# Design review: a nanobody against a pyrin domain-containing protein

The target was a pyrin domain-containing protein from Perciformes.

Target sequence: MSLKLLEAKWKPALSSILEELTEAEFRMMLFNLFKIPQGVKDGKAREYIPDLIVQYYGTEGSIFEIDKIMKNIPRNDAAVQEPLRPFVEKLKKQRQGKKGLKS

Starting nanobody, numbered sequentially along its chain: EVQLQASGGGLVQPGGSLRLSCAASGITVSNYYMSWYRQAPGKQREVVATINTDGNTVYQDSVEGRFTISRDMAKNTVYLQMNSLKPEDTAVYFCNARSPDDIYIEYWGQGTQVTVSS

Co-folded model of the target and the binder:
Amino acid sequence: MSLKLLEAKWKPALSSILEELTEAEFRMMLFNLFKIPQGVKDGKAREYIPDLIVQYYGTEGSIFEIDKIMKNIPRNDAAVQEPLRPFVEKLKKQRQGKKGLKS
Amino acid sequence: EVQLQASGGGLVQPGGSLRLSCAASGITVSNYYMSWYRQAPGKQREVVATINTDGNTVYQDSVEGRFTISRDMAKNTVYLQMNSLKPEDTAVYFCNARSPDDIYIEYWGQGTQVTVSS
Repeated sequence: MSLKLLEAKWKPALSSILEELTEAEFRMMLFNLFKIPQGVKDGKAREYIPDLIVQYYGTEGSIFEIDKIMKNIPRNDAAVQEPLRPFVEKLKKQRQGKKGLKS
Repeated sequence: EVQLQASGGGLVQPGGSLRLSCAASGITVSNYYMSWYRQAPGKQREVVATINTDGNTVYQDSVEGRFTISRDMAKNTVYLQMNSLKPEDTAVYFCNARSPDDIYIEYWGQGTQVTVSS
């Protein structure tokens, strides 16, 4: 899958995931997105945050980081994990399928 | 090698206070995002508080106003001051470090038990 196609599918899924978060959960997530400067985060409406995350982390980095953050809040319920799972699994498959790594 | 040594847990009554310490070696705490996590029996591990490299903090909603994360640069130590403790704060507490320069670098300390019971 091309990077453009992956990104095009990921951004709507990420937006859906972020809409499931409470204000407190969203705030915890945003603070821990440490590649995004604090000044850039401040004052951004919630609907702009998915683009910002992908801008600063790249598509693959943002999938990894969002997966980690959702586990840590935690949000392991279906509403968050169902939209997230295909991207996390694709990332794992790409890393292992390209080259076998010793265990 | 990086080590995070958490200590200061114990048994306290509701309304009591505890101060947890996380002494770090192999890293400088001000160069990392330092967090406290907790895990209660039968529950998933959750982030409680984080202090970033600039010294700004964020808290889980259930502890905000009661817990304070801080650091002492001279001792290379991160603290969690826990006030107004409730039975639902009972958990093993863990210290964690993440590098802002590499999202894949993460270190964990051993847990310290906090028990709040009447």

All structures and binding effects here are a prediction model's presumably reasonable estimates, and none was measured.

## T50S and E106Y

The binder's T50, in CDR2, lay against target F31, while E106 in CDR3 formed a salt bridge with target K68. With T50S and E106Y, predicted affinity fell sharply, and the nanobody could not be placed reliably. Losing either the threonine methyl group or the charge pair could have been responsible.

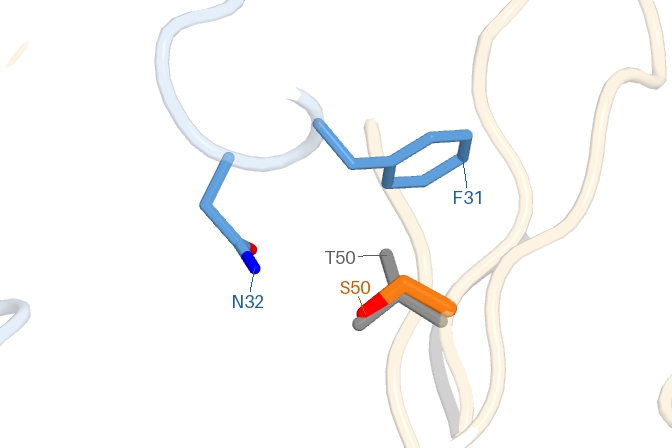
T50S near target F31 and N32, with the old side chain gray, the new one orange and target residues blue. Only one of the repeated predictions is pictured each time, with dashes for its possible hydrogen bonds; some don't hold up in repeat predictions, and the text doesn't count them.

## Y33N

Y33N shortened a CDR1 side chain that rested on target F34. The variant was predicted to bind more weakly and was set aside. N33 still reached target F34, but the binder's R98 no longer did, suggesting poorer coverage of that ring.

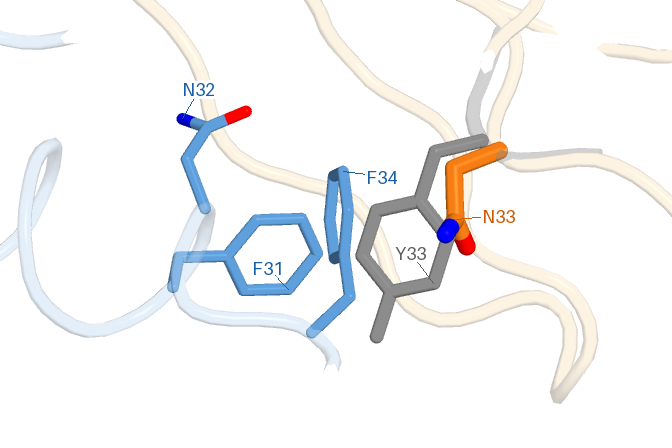
Y33N beside target F31, N32 and F34.

## T50I, N52H and N56L

T50I, N52H and N56L replaced small polar CDR2 residues that all touched target F31. Together they were computed to be strongly unfavorable, and no dependable complex emerged. The added bulk may have crowded the ring, though no single mutation could be blamed.

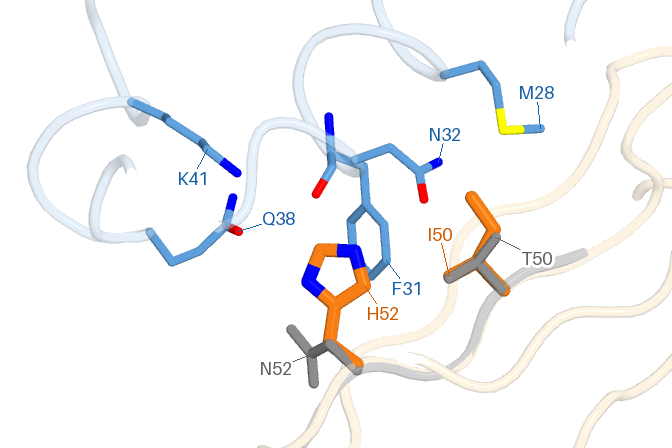
T50I and N52H, overlaid on the earlier design's pose, near target M28, F31 and Q38.

## I103K and E106D

In CDR3, I103K altered a residue nestled among target F34, K35, Y57, G61 and F64, and E106D shortened the partner of target K68. The pair was expected to hurt badly, leaving the binding mode uncertain. Lysine probably suited the largely nonpolar pocket poorly, and aspartate may have been too short for the salt bridge.

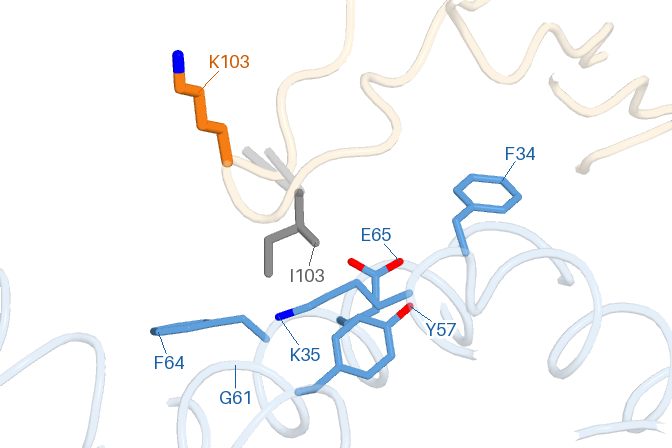
I103K among target F34, K35, Y57, G61 and F64.

## N56D and V58I

N56D and V58I both fell in CDR2, where N56 touched target F31 and V58 touched target M28 and F31. Predicted affinity rose, and this variant became the current lead.

Both positions kept their partners, I58 also reached target R27, and binder P100 gained contact with target F34. The longer isoleucine plausibly covered more of the target helix, but its contribution could not be separated from that of the new negative charge.

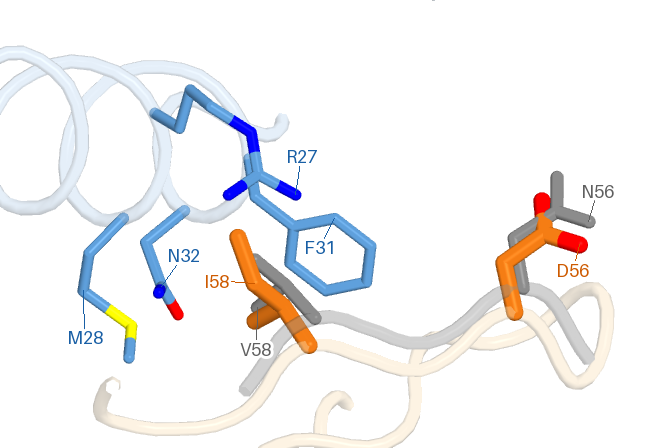
V58I and N56D alongside target R27, M28 and F31.

## I103Y

I103Y put an aromatic ring where the binder's isoleucine met target F34, K35, Y57, G61 and F64. This mutation alone was predicted to make binding much weaker than in the current lead. No credible arrangement was found, perhaps because the pocket could not accommodate a long, rigid side chain with a polar tip.

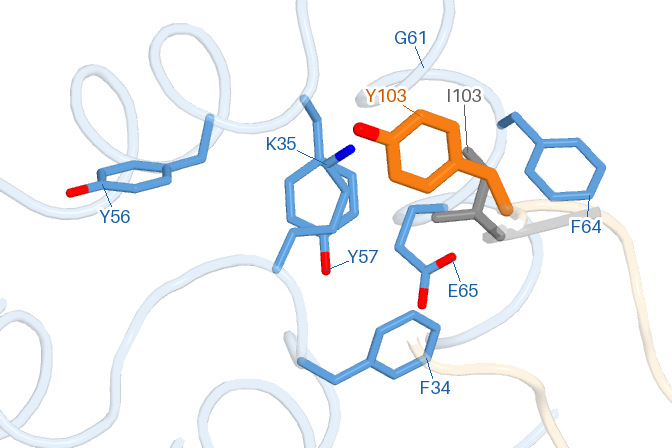
I103Y, superimposed on the earlier design's pose, among target F34, K35, Y57 and F64.

## D56L and I58T

D56L removed a charge beside target F31, while I58T made the residue spanning target R27, M28 and F31 smaller and more polar. Predicted affinity dropped steeply, with no trustworthy placement of the binder. Threonine may have given up useful nonpolar contact, although the leucine could also have contributed.

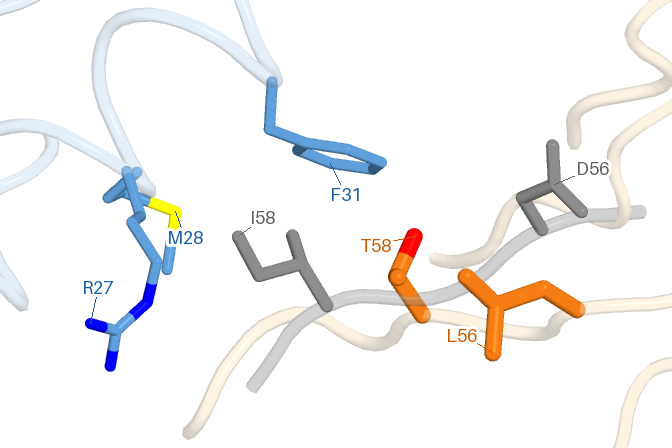
I58T and D56L facing target R27, M28 and F31.

## Y33N in the D56 and I58 background

Y33N was next applied to the current lead, in which Y33 touched both F31 and F34 of the target. Here it was computed to be favorable, and it was carried forward with N56D and V58I.

N33 kept only the contact with target F34. Elsewhere, binder R45 gained a hydrogen bond to target N72, T50 reached target F34, and Y104 settled against target R95. Binder P100 and I103 lost target F34, and E46 lost target P74. The smaller residue may have let the interface shift, with a benefit that apparently depended on the CDR2 mutations already present.

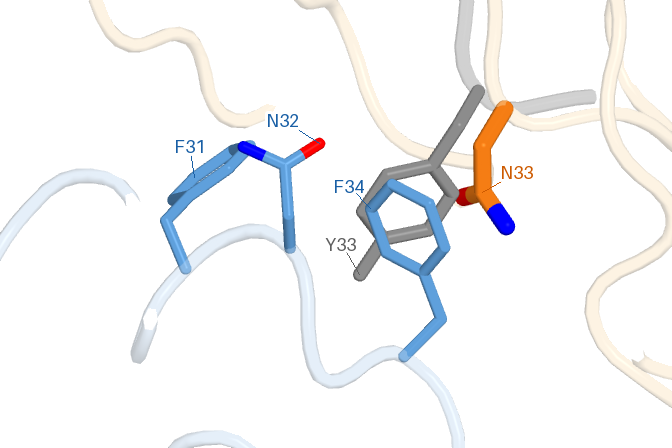
Y33N with target F31, N32 and F34.

## R98S and Y104D

In CDR3, R98 formed a salt bridge with target E65 and touched target K68, while Y104 lay against target F64 and R95, hydrogen bonding to the latter. R98S with Y104D was expected to hurt greatly, and the complex became ill-defined. Removing a positive charge and adding a negative one near target E65 was a plausible cause, as was losing the aromatic ring.

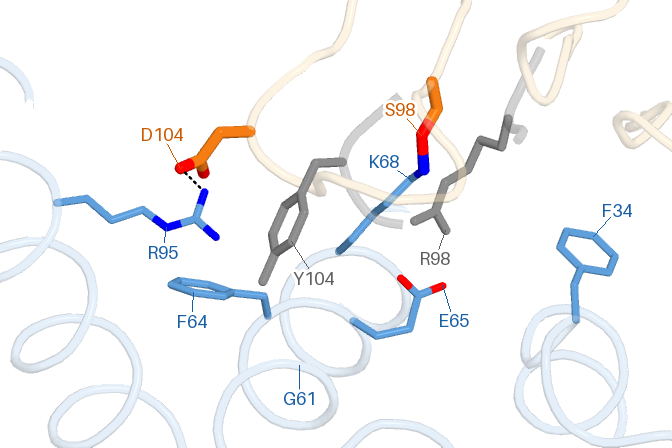
R98S and Y104D near target F64, E65, K68 and R95.

## N31T, T50V and Y59M

N31T changed a CDR1 residue without a consistent target partner. In CDR2, T50V changed one touching target F31 and F34, and Y59M one that only grazed target M28. The variant was predicted to bind more tightly and took over as the current lead.

Each new residue behaved much like its predecessor, though binder Y104 no longer leaned on target R95. Valine has nearly the shape of threonine, with a methyl replacing the hydroxyl, which should suit neighboring phenylalanines. That made T50V an attractive explanation, but it was not tested alone.

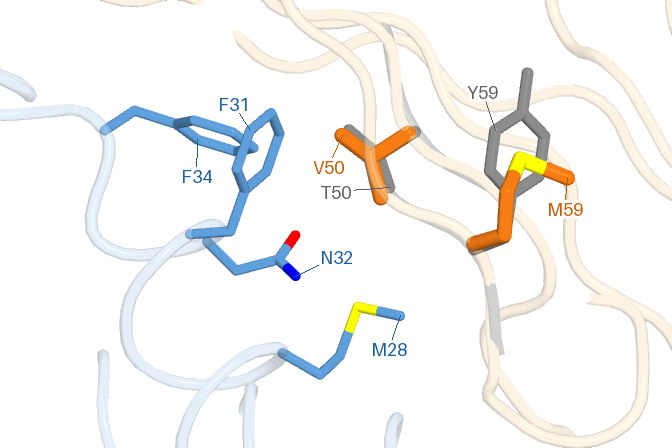
T50V and Y59M beside target M28, F31 and F34.

## N33R and I103Y

N33R introduced a long, charged residue at a contact with target F34, and I103Y enlarged the residue touching target K35, Y57, G61 and F64. The combination was computed to be highly unfavorable and gave no reliable interface. Given its earlier result, I103Y may have been sufficient, leaving the arginine's effect unknown.

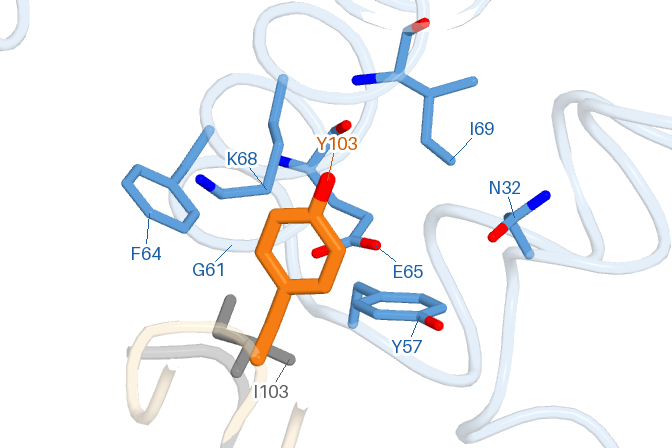
I103Y, placed on the earlier design's pose, near target Y57, G61 and F64.

## N52V and I58V

N52V replaced an amide against target F31, and I58V trimmed the side chain lying across target R27, M28 and F31. Binding was predicted to be far weaker, with the binder's position unresolved. Because the starting design had accommodated V58, branching or lost polarity at position 52 seemed the likelier problem.

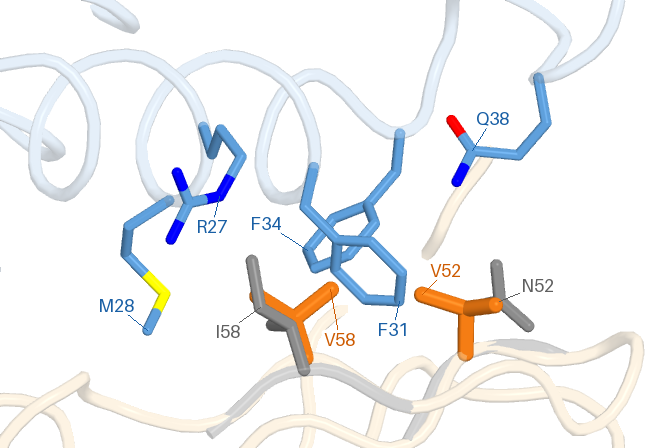
I58V and N52V, overlaid on the earlier design's pose, with target R27, M28, F31 and F34.

## N33T

N33T exchanged one small polar residue for another at the CDR1 contact with target F34. Predicted affinity fell a long way, and no convincing complex was obtained. Threonine's branch near the backbone might have fitted poorly, but the contacts did not explain so large an effect.

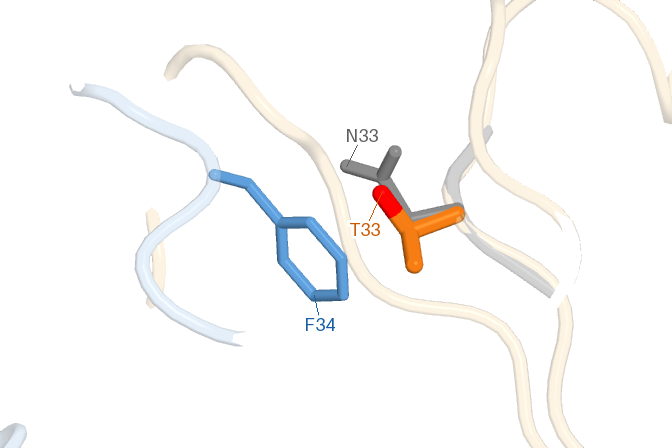
N33T, superimposed on the earlier design's pose, next to target F34.

## D56T, M59Y and Y104H

D56T altered a contact with target F31, M59Y restored tyrosine where methionine brushed target M28, and Y104H changed the ring against target F64. The set was expected to hurt severely, and its bound geometry was uncertain. The smaller, more polar histidine may have covered target F64 less well, although the mutations were not separated.

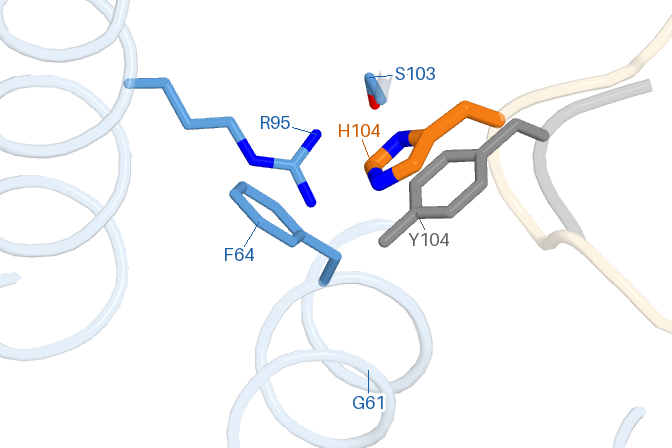
Y104H near target G61, F64 and R95.

## D101Y and I103V

D101Y changed a CDR3 residue with no persistent target contact, while I103V shortened the one among target K35, Y57, G61 and F64. The variant was predicted to bind much more weakly and could not be positioned with confidence. Valine may have underfilled the pocket, or tyrosine may have reshaped the loop.

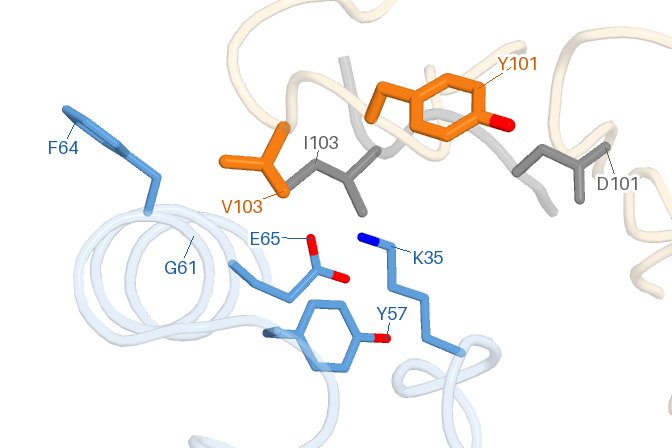
I103V and D101Y with target K35, Y57, G61 and F64.

## D56W

D56W placed a large aromatic residue where the binder's aspartate touched target F31. Predicted affinity was essentially unchanged, so the current lead kept D56. Tryptophan retained that contact and also reached target Q38. The position evidently had room and no strict need for a charge, but the extra contact brought no clear gain.

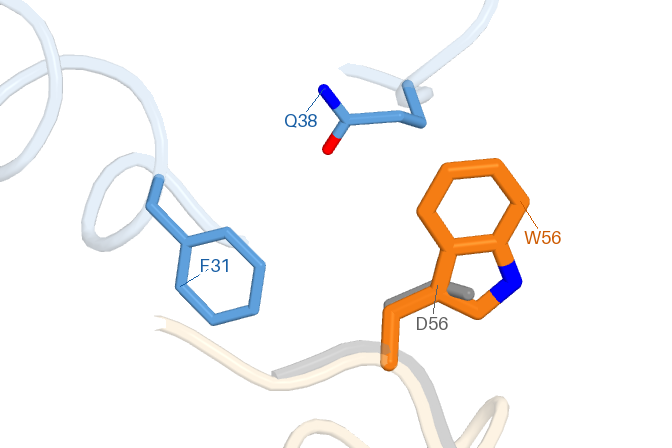
D56W beside target F31 and Q38.

## N52H and D56I

N52H and D56I both changed CDR2 residues resting on target F31. They were computed to be very unfavorable, yielding no well-defined interface. Since position 56 had accepted tryptophan, histidine at 52 was the stronger suspect, though branched isoleucine might have posed its own difficulty.

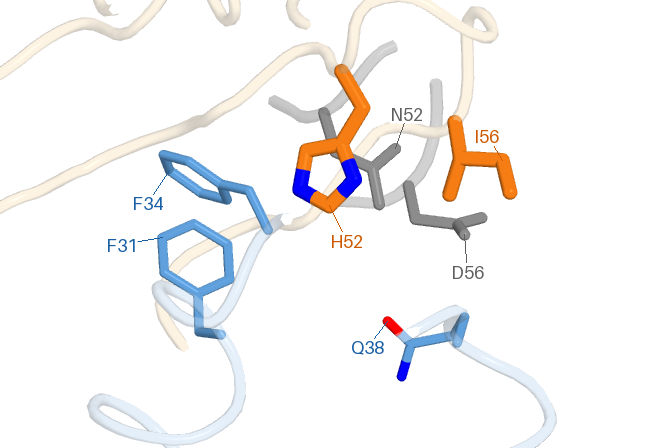
N52H and D56I, placed on the earlier design's pose, near target F31, F34 and Q38.

## N33L and N52Y

N33L and N52Y replaced the binder asparagines touching target F34 and F31, respectively. A large fall in predicted affinity followed, with no dependable binding mode. More hydrophobic residues might seem suited to these rings, but their shapes may not have fitted the available space.

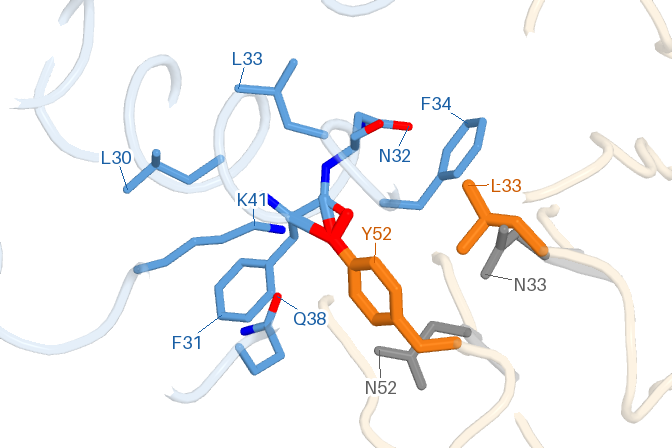
N52Y and N33L around target F31, F34 and Q38.

## N33F, R98L and Y104N

N33F changed a contact with target F34, and Y104N removed the ring against target F64. R98L replaced the arginine that touched target F34 and K68 and paired with target E65. This variant was expected to hurt binding substantially, and its placement was unreliable. Losing both the salt bridge and the aromatic contact was a reasonable explanation, with the phenylalanine's part undetermined.

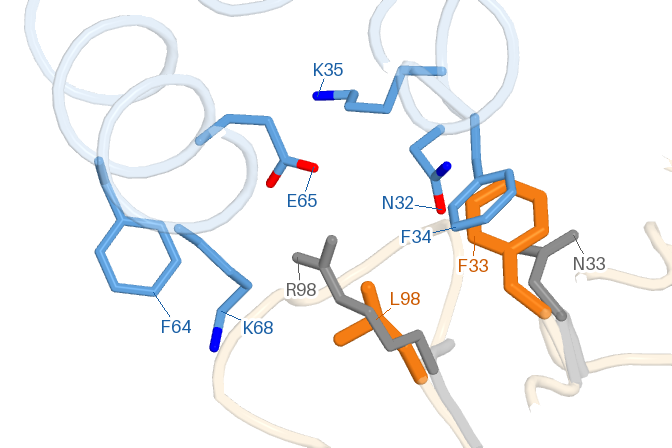
R98L and N33F, overlaid on the earlier design's pose, near target F34, E65 and K68.

## The final design and what the predictions favored

The best design carried N31T, Y33N, T50V, N56D, V58I and Y59M. It had a confidently modelled interface and was predicted to bind far more tightly than the starting nanobody.

Final sequence: EVQLQASGGGLVQPGGSLRLSCAASGITVSTYNMSWYRQAPGKQREVVAVINTDGDTIMQDSVEGRFTISRDMAKNTVYLQMNSLKPEDTAVYFCNARSPDDIYIEYWGQGTQVTVSS

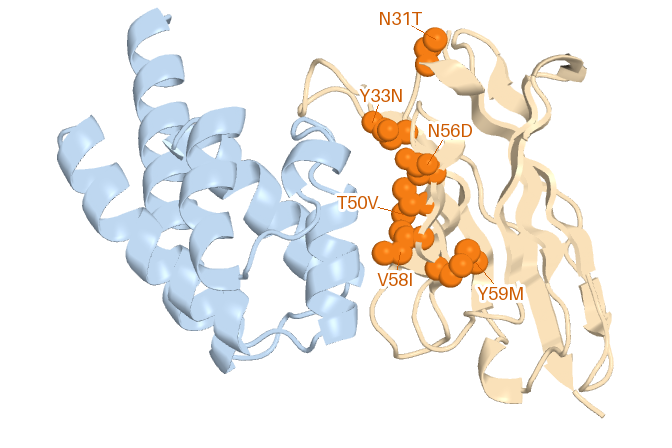
The whole final complex, with the target pale blue, the binder pale orange and side chains differing from the start as orange spheres.

The predictions favored aliphatic CDR2 residues against the target's nonpolar patch: V50 on target F31 and F34, and I58 along target R27, M28 and F31. Both arrived alongside other mutations. Beside them, asparagine was preferred at binder position 33, though only after N56D and V58I, and threonine was no substitute. Binder N52 appeared worth keeping, since every variant replacing it fared badly, always with other mutations present. Position 56 accepted aspartate or tryptophan about equally.

In CDR3, the favored arrangement kept I103 in the pocket formed by target K35, Y57, G61 and F64, with aromatic Y104 on target F64. Binder R98 and E106 supplied complementary charges for target E65 and K68. The framework contacts went untested: binder Y37 and the V47 backbone hydrogen bonded to target N72, Q44 did so to target N76, and D61 formed a salt bridge with target R27.

The predictions argued most directly against I103Y and N33T. Less directly, they favored avoiding other replacements of binder I103 or N52, smaller side chains at 58 or 104, and disruption of either CDR3 salt bridge.